Student: What surface does this nanobody cover on its target, an archaeal translation elongation factor-like protein?

Tutor: Mostly strands and neighbouring loops, with hydrophobic side chains beside charged ones. The structures and binding outcomes we discuss are all computed, not measured.

Student: The target reads: MDTENVVVEVGEVYNIKGIGIVIGAKIINGVLKPSMKASINGKNAIVRIIEDRGLKLLQARTGENVAVNLYGIERQDIQKGSQIEFT

The starting nanobody, numbered sequentially along its chain, reads: QVQLQESGGGLVQAGGSLRLSCAASGSTLSSLTVGWYRQAPGKEREQVAGILRDGSTYYADSVKGRFTISRDNDTVYLQMNSLKPEDTAVYYCAAAPGLSGLIFGNPDYWGQGTQVTVSS

Computed backbone of the complex, before any changes:
């Protein structure tokens, strides 16, 4: 039985030169994977890389805290403390 | 096993500059993400800037355009220009294998801190 709602709580938001937007992410529900998408401020945010302590991850599960590189948005589109649903 | 040591702090007038250094003993910083944090009296510790292994950098909004982080093999520098009284704090160097350790406030290594005081 698989719930498709992946919910992430946004921590700090960084715009890293050479990489782009990276957020601290706490996985609230589901399993976050690269290539998943979210609609944020009318834009499609796409998960590029999920990282934990120097390692690129294939996924992040509920309860984990990971760094997430997002494509397709700008820093002003996403705020600390918000929740984002990915599909 | 890795010990971080900050240097370069001190007293400076508003508008002035300081350059902080962070060096490791017993190992190398070249494989680590290194960040600078600061903590003013009565405030929570906050990130100031960071530099990844590949040279990618990030800055807190409050210091963008005024501070520059750089690295030279085993030393990381924070050039602080156009200093304001609000920049007064103890500045800490911290290091972790990746970005997540720094952004979740759980770096593997901390320095002891260096005081920066900006007078008006």
């Amino acid at each position: 039985m698989d719930t498709e709602n992946v919910v992430v709580e946004v921590g700090e938001v960084y715009n890293i030169k050479g990489i782009g937007i990276v957020i601290g992410a706490k996985i609230i529900n589901g399993v976050l994977k690269p290539s998943m998408k979210a609609s944020i401020n009318g834009k499609n945010a796409i998960v590029r890389i999920i990282e934990d302590r120097g390692l690129k991850l294939l996924q992040a599960r509920t309860g984990e805290n990971v760094a997430v590189n997002l494509y397709g948005i700008e820093r002003q589109d996403i705020q600390k403390g918000s929740q984002i649903e990915f599909t | 096993q890795v010990q971080l040591q900050e240097s370069g702090g001190g007293l400076v007038q508003a508008g002035g500059s300081l350059r902080l250094s962070c060096a490791a003993s017993g190992s190398t910083l070249s494989s680590l993400t290194v960040g600078w944090y600061r903590q003013a009296p009565g405030k929570e510790r906050e990130q100031v800037a960071g530099i990844l292994r590949d040279g990618s950098t990030y800055y807190a909004d409050s210091v963008k355009g005024r501070f520059t982080i750089s690295r030279d093999n085993d030393t990381v520098y924070l050039q602080m220009n156009s200093l304001k009284p609000e920049d007064t704090a103890v500045y800490y160097c911290a290091a972790a294998p990746g970005l997540s350790g720094l952004i979740f406030g759980n770096p593997d290594y901390w320095g002891q801190g260096t005081q920066v005081t900006v007078s008006s």

The opening step puts glutamine in place of Tyr58, a CDR2 residue resting against target Tyr14 and Ile16. Which way does affinity move?

Tutor: Downward, by prediction, and no reliable pose emerges. Glutamine probably cannot match the ring's broad hydrophobic face. The starting design stays the parent, the best so far, which changes only when a variant beats it.

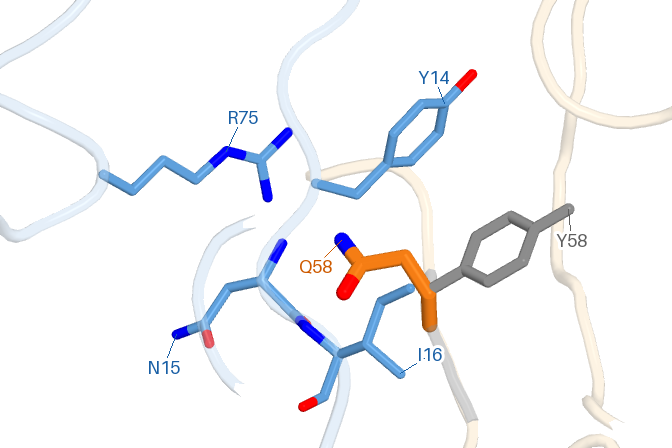
Glutamine in place of Tyr58, overlaid on the parent's pose near target Tyr14 and Ile16, with the old side chain gray, the new orange and target residues blue. Here and below, any dashes link polar atoms that lie close in one sampled model; the description keeps to bonds found in a majority of the models.

Student: Ser56 in CDR2 hydrogen-bonds to the target's Lys17 backbone and touches its Ile19. How would aspartate in its place change engagement?

Tutor: Predicted engagement weakens, leaving the pose uncertain. A charge may be unwelcome so near backbone and isoleucine.

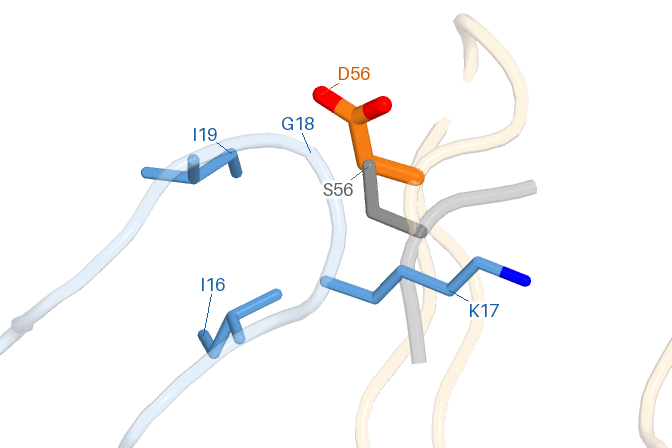
Aspartate in place of Ser56, near target Lys17 and Ile19.

Student: Thr57 pairs backbone to backbone with target Lys17. With alanine in place of Thr57 and histidine in place of Tyr58, is binding more or less avid?

Tutor: Less avid in the model, with no dependable pose. Histidine may cover target Tyr14 and Ile16 poorly, though either edit could be responsible.

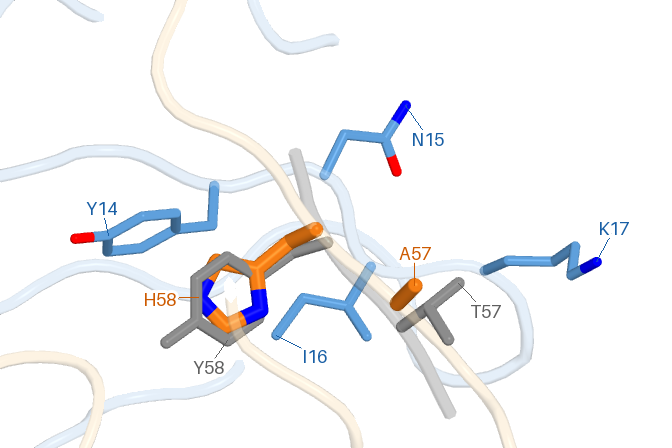
Alanine in place of Thr57 and histidine in place of Tyr58, near target Tyr14, Ile16 and Lys17.

Student: Tyrosine in place of Leu32, a CDR1 residue with no lasting target contact, would impair recognition. True?

Tutor: Not true; predicted recognition holds steady, so the parent stays. Tyrosine also stays clear of the target, although binder Pro97 now meets target Arg53.

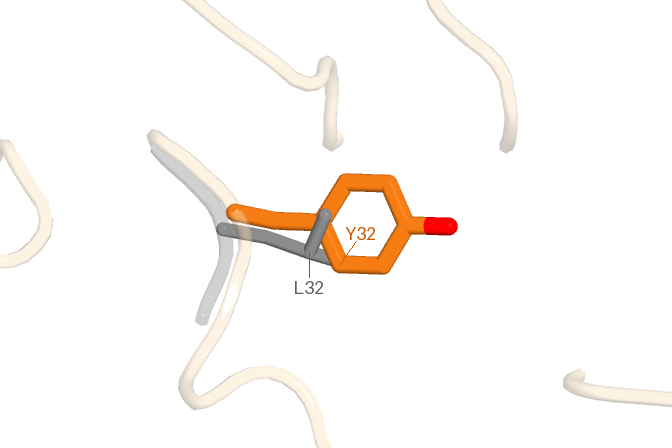
Tyrosine in place of Leu32, with no target residue close enough to draw.

Student: Ser100 in CDR3 hydrogen-bonds with target Glu51, Asp52 and Arg53. Does phenylalanine in its place, with leucine in place of the backbone-paired Thr57, retain, exceed or fall short of the parent's binding?

Tutor: It is predicted to fall short, without a settled pose. A large ring may crowd that polar spot, but the edits are not separated.

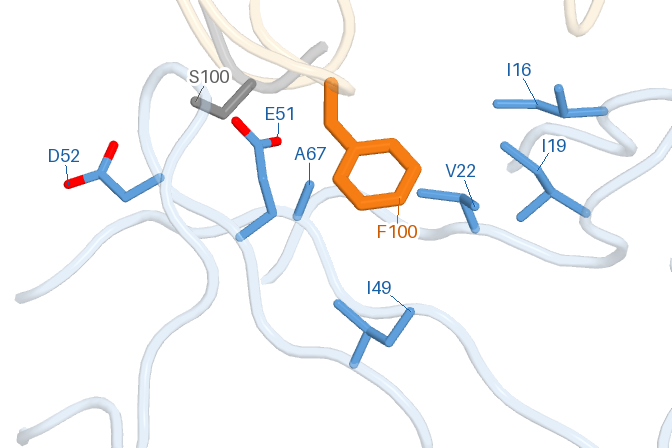
Phenylalanine in place of Ser100, overlaid on the parent's pose near target Glu51, Asp52 and Ala67.

Student: Asn106 in CDR3 bonds through its backbone to target Arg53. How does leucine in place of Asn106, with glycine in place of Ser100, stack up?

Tutor: Behind the parent in predicted binding. No trustworthy pose shows whether losing serine's hydroxyl or adding leucine matters more.

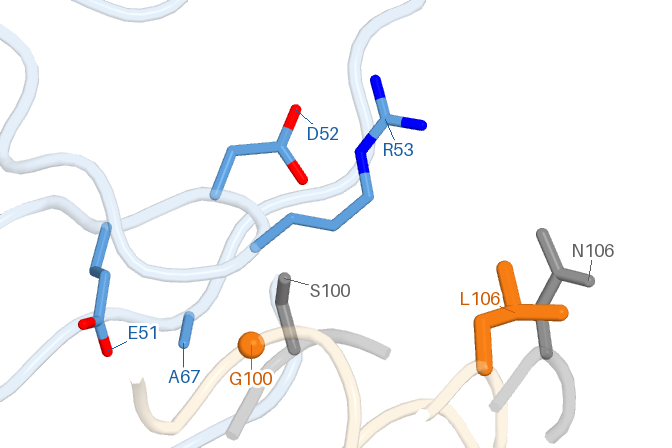
Glycine in place of Ser100 and leucine in place of Asn106, near target Glu51, Asp52 and Arg53.

Student: Ile103 in CDR3 leans on target Tyr14. Where does affinity go with methionine in place of Ile103 and tyrosine in place of Ser100?

Tutor: It likely drops, and the pose is unresolved. Bulk at 100 is again a suspect, though methionine may contribute.

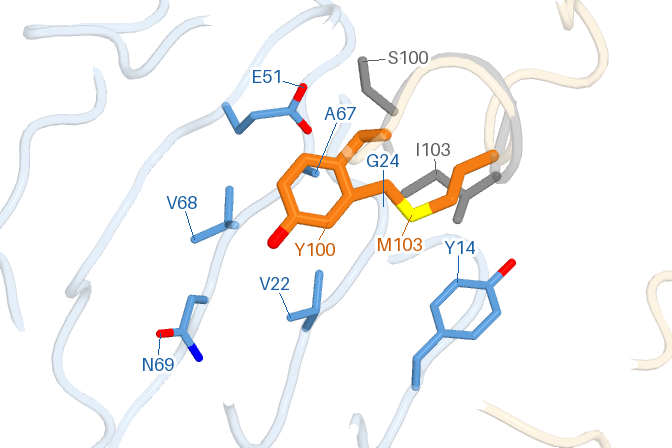
Tyrosine in place of Ser100 and methionine in place of Ile103, overlaid on the parent's pose near target Tyr14 and Glu51.

Student: Leu99 in CDR3 nestles against target Ile16 and Val22. What do phenylalanine in place of Leu99 and alanine in place of Thr57 do to engagement?

Tutor: They weaken it in the prediction, with no clear placement. The ring may be too big, or the threonine missed.

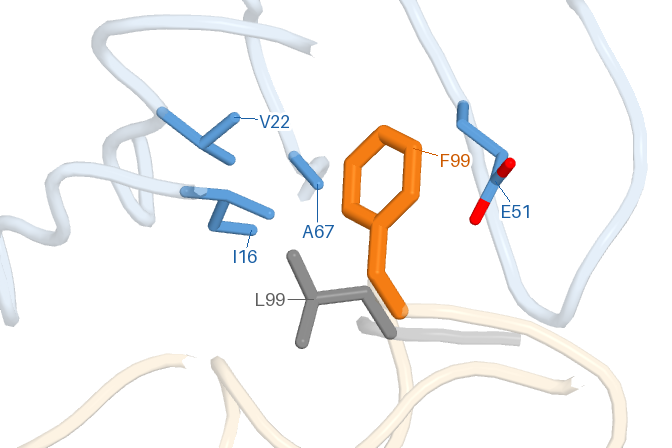
Phenylalanine in place of Leu99, near target Ile16 and Val22.

Student: Phe104 in CDR3 lies on target Gly24, Asn65 and Val66. Is binding more or less avid with asparagine in place of Phe104 and glycine in place of Ser100?

Tutor: More avid, as modelled, so this becomes the parent. Asn104 touches target Asn65 and hydrogen-bonds to the Val66 backbone, while Gly100 keeps only a backbone bond to target Glu51. Binder Pro97 meets target Arg53, and CDR2's bonds to target Lys17 disappear. An amide plausibly suits exposed backbone, but neither edit earns sole credit.

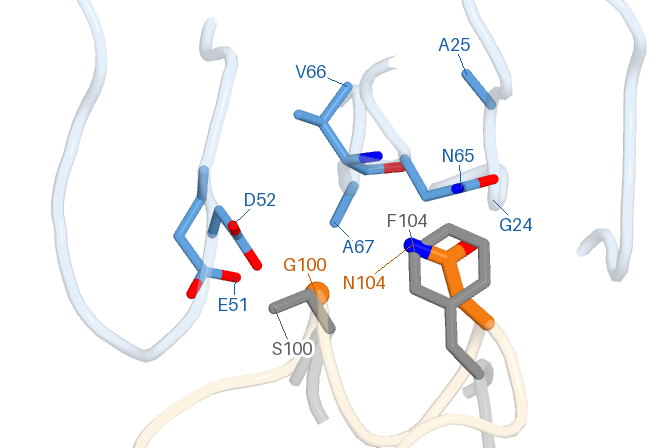
Asparagine in place of Phe104 and glycine in place of Ser100, near target Glu51, Asn65 and Val66.

Student: Leu99 now touches target Ile16 and bonds through its backbone to target Glu51. Valine in its place would impair recognition. True?

Tutor: Not true; predicted recognition improves, and valine is kept. The backbone bond survives, binder Leu52 meets target Ile16, and Ser56 and Thr57 regain their bonds to target Lys17. Pro97 and Asn104 lose some packing. The shorter side chain may let CDR2 settle against the target.

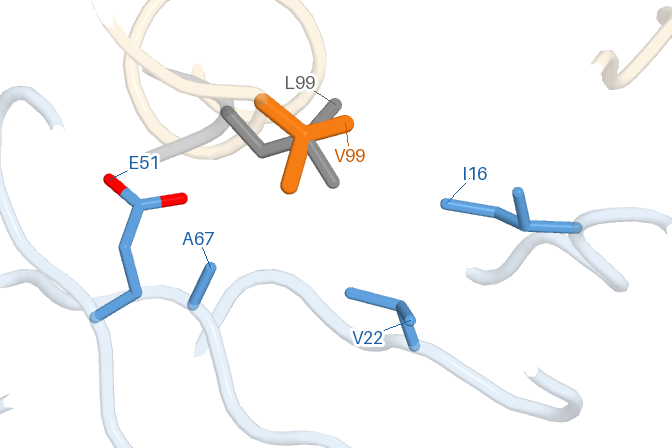
Valine in place of Leu99, near target Ile16, Val22 and Glu51.

Student: Gly98 in CDR3 grazes target Glu51, Arg53 and Gly54, while Ile103 covers target Tyr14 and Val22 through Gly24. With histidine in place of Gly98 and leucine in place of Ile103, is the parent's binding retained?

Tutor: The prediction falls far short and yields no credible pose. Histidine may lack room, or leucine may fit the patch differently.

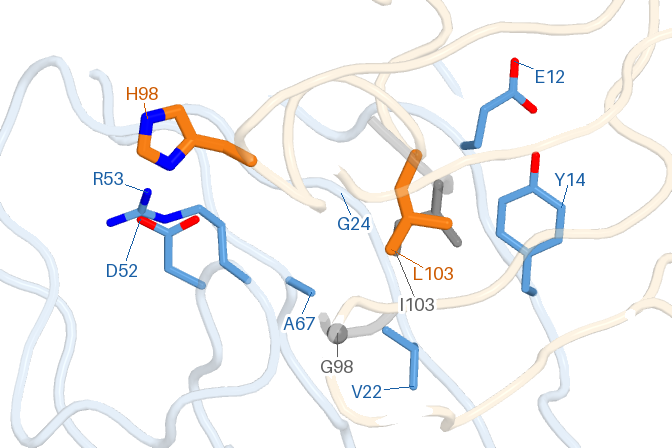
Histidine in place of Gly98 and leucine in place of Ile103, near target Tyr14, Val22 and Arg53.

Student: How does serine in place of the backbone-bonded Gly100, with tyrosine in place of the non-contacting Leu32, compare?

Tutor: Ahead in predicted binding, and both carry forward. Ser100 adds hydrogen bonds to target Glu51, Asp52 and the Arg53 backbone, and fits against Val66 and Ala67. Binder Ile103 shifts from target Val22 to Ala67. Serine is the likelier cause, since Tyr32 remains out of contact and was neutral alone earlier.

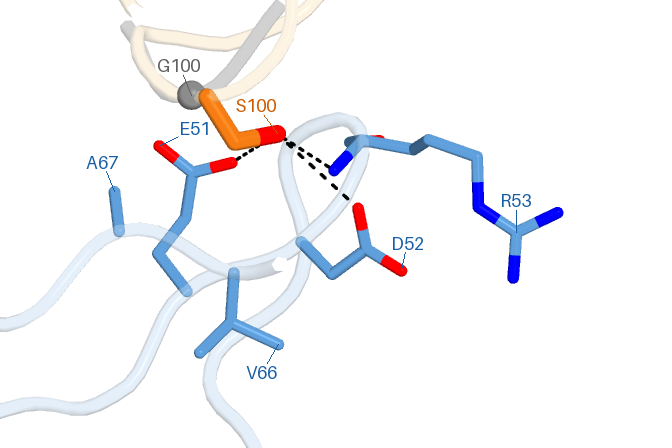
Serine in place of Gly100, near target Glu51, Asp52 and Arg53.

Student: Which way does affinity shift with threonine in place of that closely bonded Ser100 and glutamate in place of Thr57, which pairs with target Lys17?

Tutor: Sharply downward, by prediction, with no firm pose. Even an extra methyl may crowd position 100, though the new charge could be to blame.

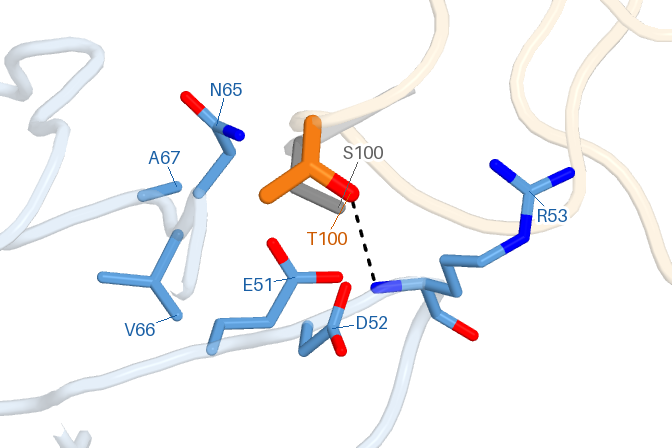
Threonine in place of Ser100, near target Glu51, Asp52 and Ala67.

Student: The binder's Thr33 in CDR1 and its own Arg53 in CDR2 make no persistent target contact. How does serine in place of each change engagement?

Tutor: Predicted engagement strengthens, giving a new parent. Neither serine holds the target, so contacts do not explain the gain.

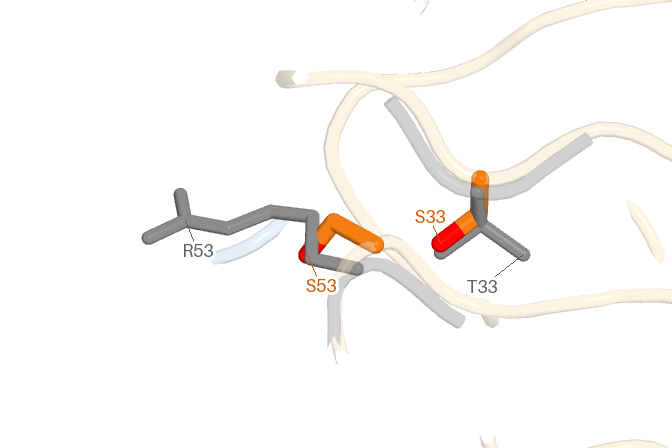
Serines in place of binder Thr33 and Arg53, with no target residue close enough to draw.

Student: Take asparagine in place of Ser31, out of contact in CDR1, and serine in place of Asn106, backbone-bonded to target Arg53. More or less avid?

Tutor: About equally avid in the model, so neither is kept. Neither new residue makes a steady contact, suggesting the bond at 106 is dispensable.

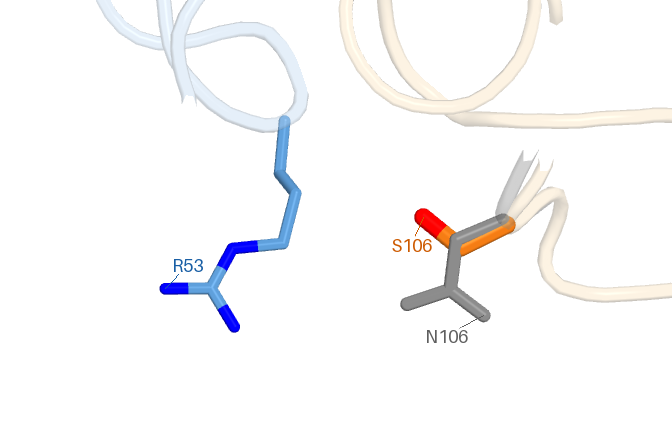
Serine in place of Asn106, near target Arg53.

Student: Glycine in place of both Tyr59, which brushes target Tyr14 from CDR2, and the hydrogen-bonding Ser100 would impair recognition. True?

Tutor: True, as predicted. Gly59 still skims target Tyr14, Gly100 keeps only the backbone bond to target Glu51, and binder Ile103 slides from target Ala67 back to Val22. The missing hydroxyl probably matters, though glycine at 59 could also loosen the fold.

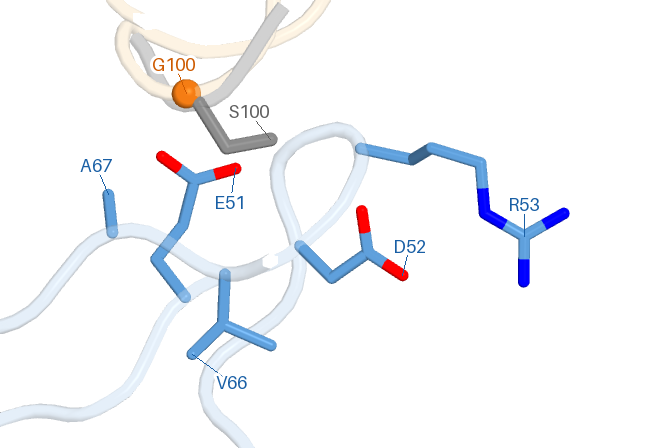
Glycine in place of Ser100, near target Glu51, Asp52 and Arg53.

Student: Val99 holds target Glu51 through its backbone. Does leucine in place of Val99, with isoleucine in place of the non-contacting Ser31, retain, exceed or fall short of the parent's binding?

Tutor: Computed binding falls short. Ile31 stays clear, and Leu99 reaches target Ile16, Val22 and Ala67. But the binder loses Leu52's packing on Ile16, Thr57's bond to Lys17 and a Ser100 bond to Glu51. As before, leucine seems to gain contact at its neighbours' expense.

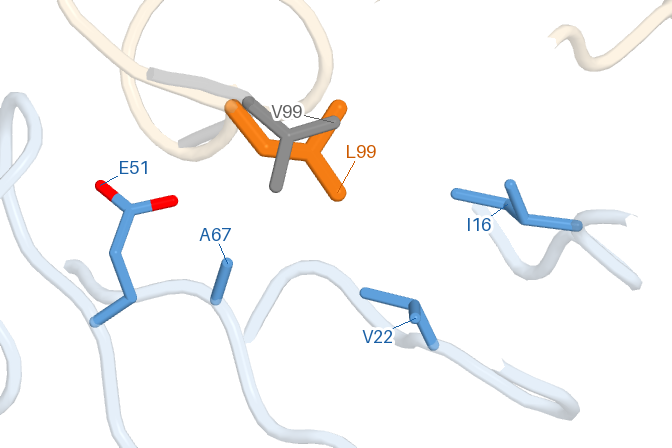
Leucine in place of Val99, near target Ile16, Val22 and Ala67.

Student: How does tyrosine in place of Asn106, with its backbone bond to target Arg53, stack up?

Tutor: Roughly level in predicted binding, so the parent stands. Tyrosine keeps that bond, lies against target Arg53, and hydrogen-bonds to target Asp52 and the Asn65 backbone. Extra contacts need not bring a gain.

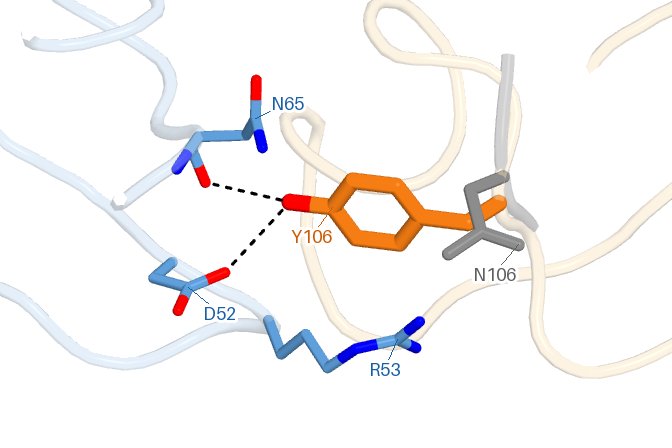
Tyrosine in place of Asn106, near target Asp52, Arg53 and Asn65.

Student: Which way does affinity go with phenylalanine in place of Gly98, which just reaches target Glu51, Arg53 and Gly54?

Tutor: Steeply downward in the prediction, with no convincing pose. This edit stands alone, suggesting that the position lacks room for a ring or needs glycine's flexibility.

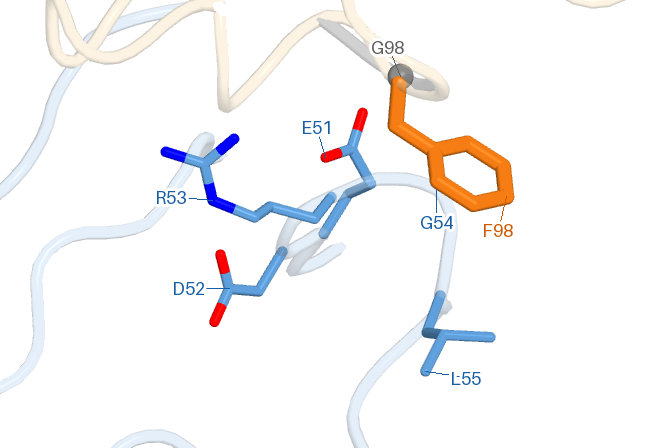
Phenylalanine in place of Gly98, overlaid on the parent's pose near target Glu51, Arg53 and Gly54.

Student: Which design comes out best?

Tutor: The one carrying Tyr32, Ser33, Ser53, Val99 and Asn104, with Ser100 restored. It is predicted to bind far better than the start, with a confidently modelled interface.

Its sequence is: QVQLQESGGGLVQAGGSLRLSCAASGSTLSSYSVGWYRQAPGKEREQVAGILSDGSTYYADSVKGRFTISRDNDTVYLQMNSLKPEDTAVYYCAAAPGVSGLINGNPDYWGQGTQVTVSS

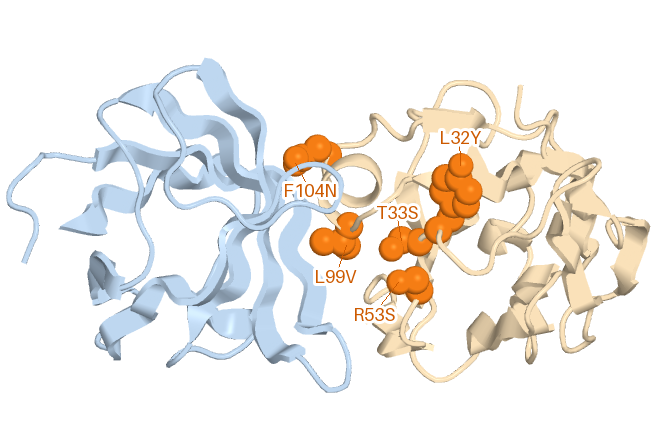
The final complex, with the target pale blue, the binder pale orange and side chains that differ from the start as orange spheres.

Student: So what does this target want from a binder?

Tutor: The predictions favor hydrophobic cover for target Tyr14 and Ile16, supplied by binder Tyr58, Leu52 and Ile103, with Ser56 and Thr57 bonding to the target's Lys17 backbone. In CDR3 they favor small residues: glycine at 98, valine at 99, and serine at 100 to bond with target Glu51 through Arg53. Asparagine at 104 suits the target's Val66 backbone, though it is never tested alone. Binder Asp61 and Asp108 form salt bridges with target Arg75 and Arg53, respectively, but go unvaried, while position 106 tolerates serine or tyrosine.

The predictions disfavor aspartate at 56, glutamine at 58 and a ring at 98. Paired edits also caution against replacing Thr57 or Ile103, and against extra bulk at 99 or 100.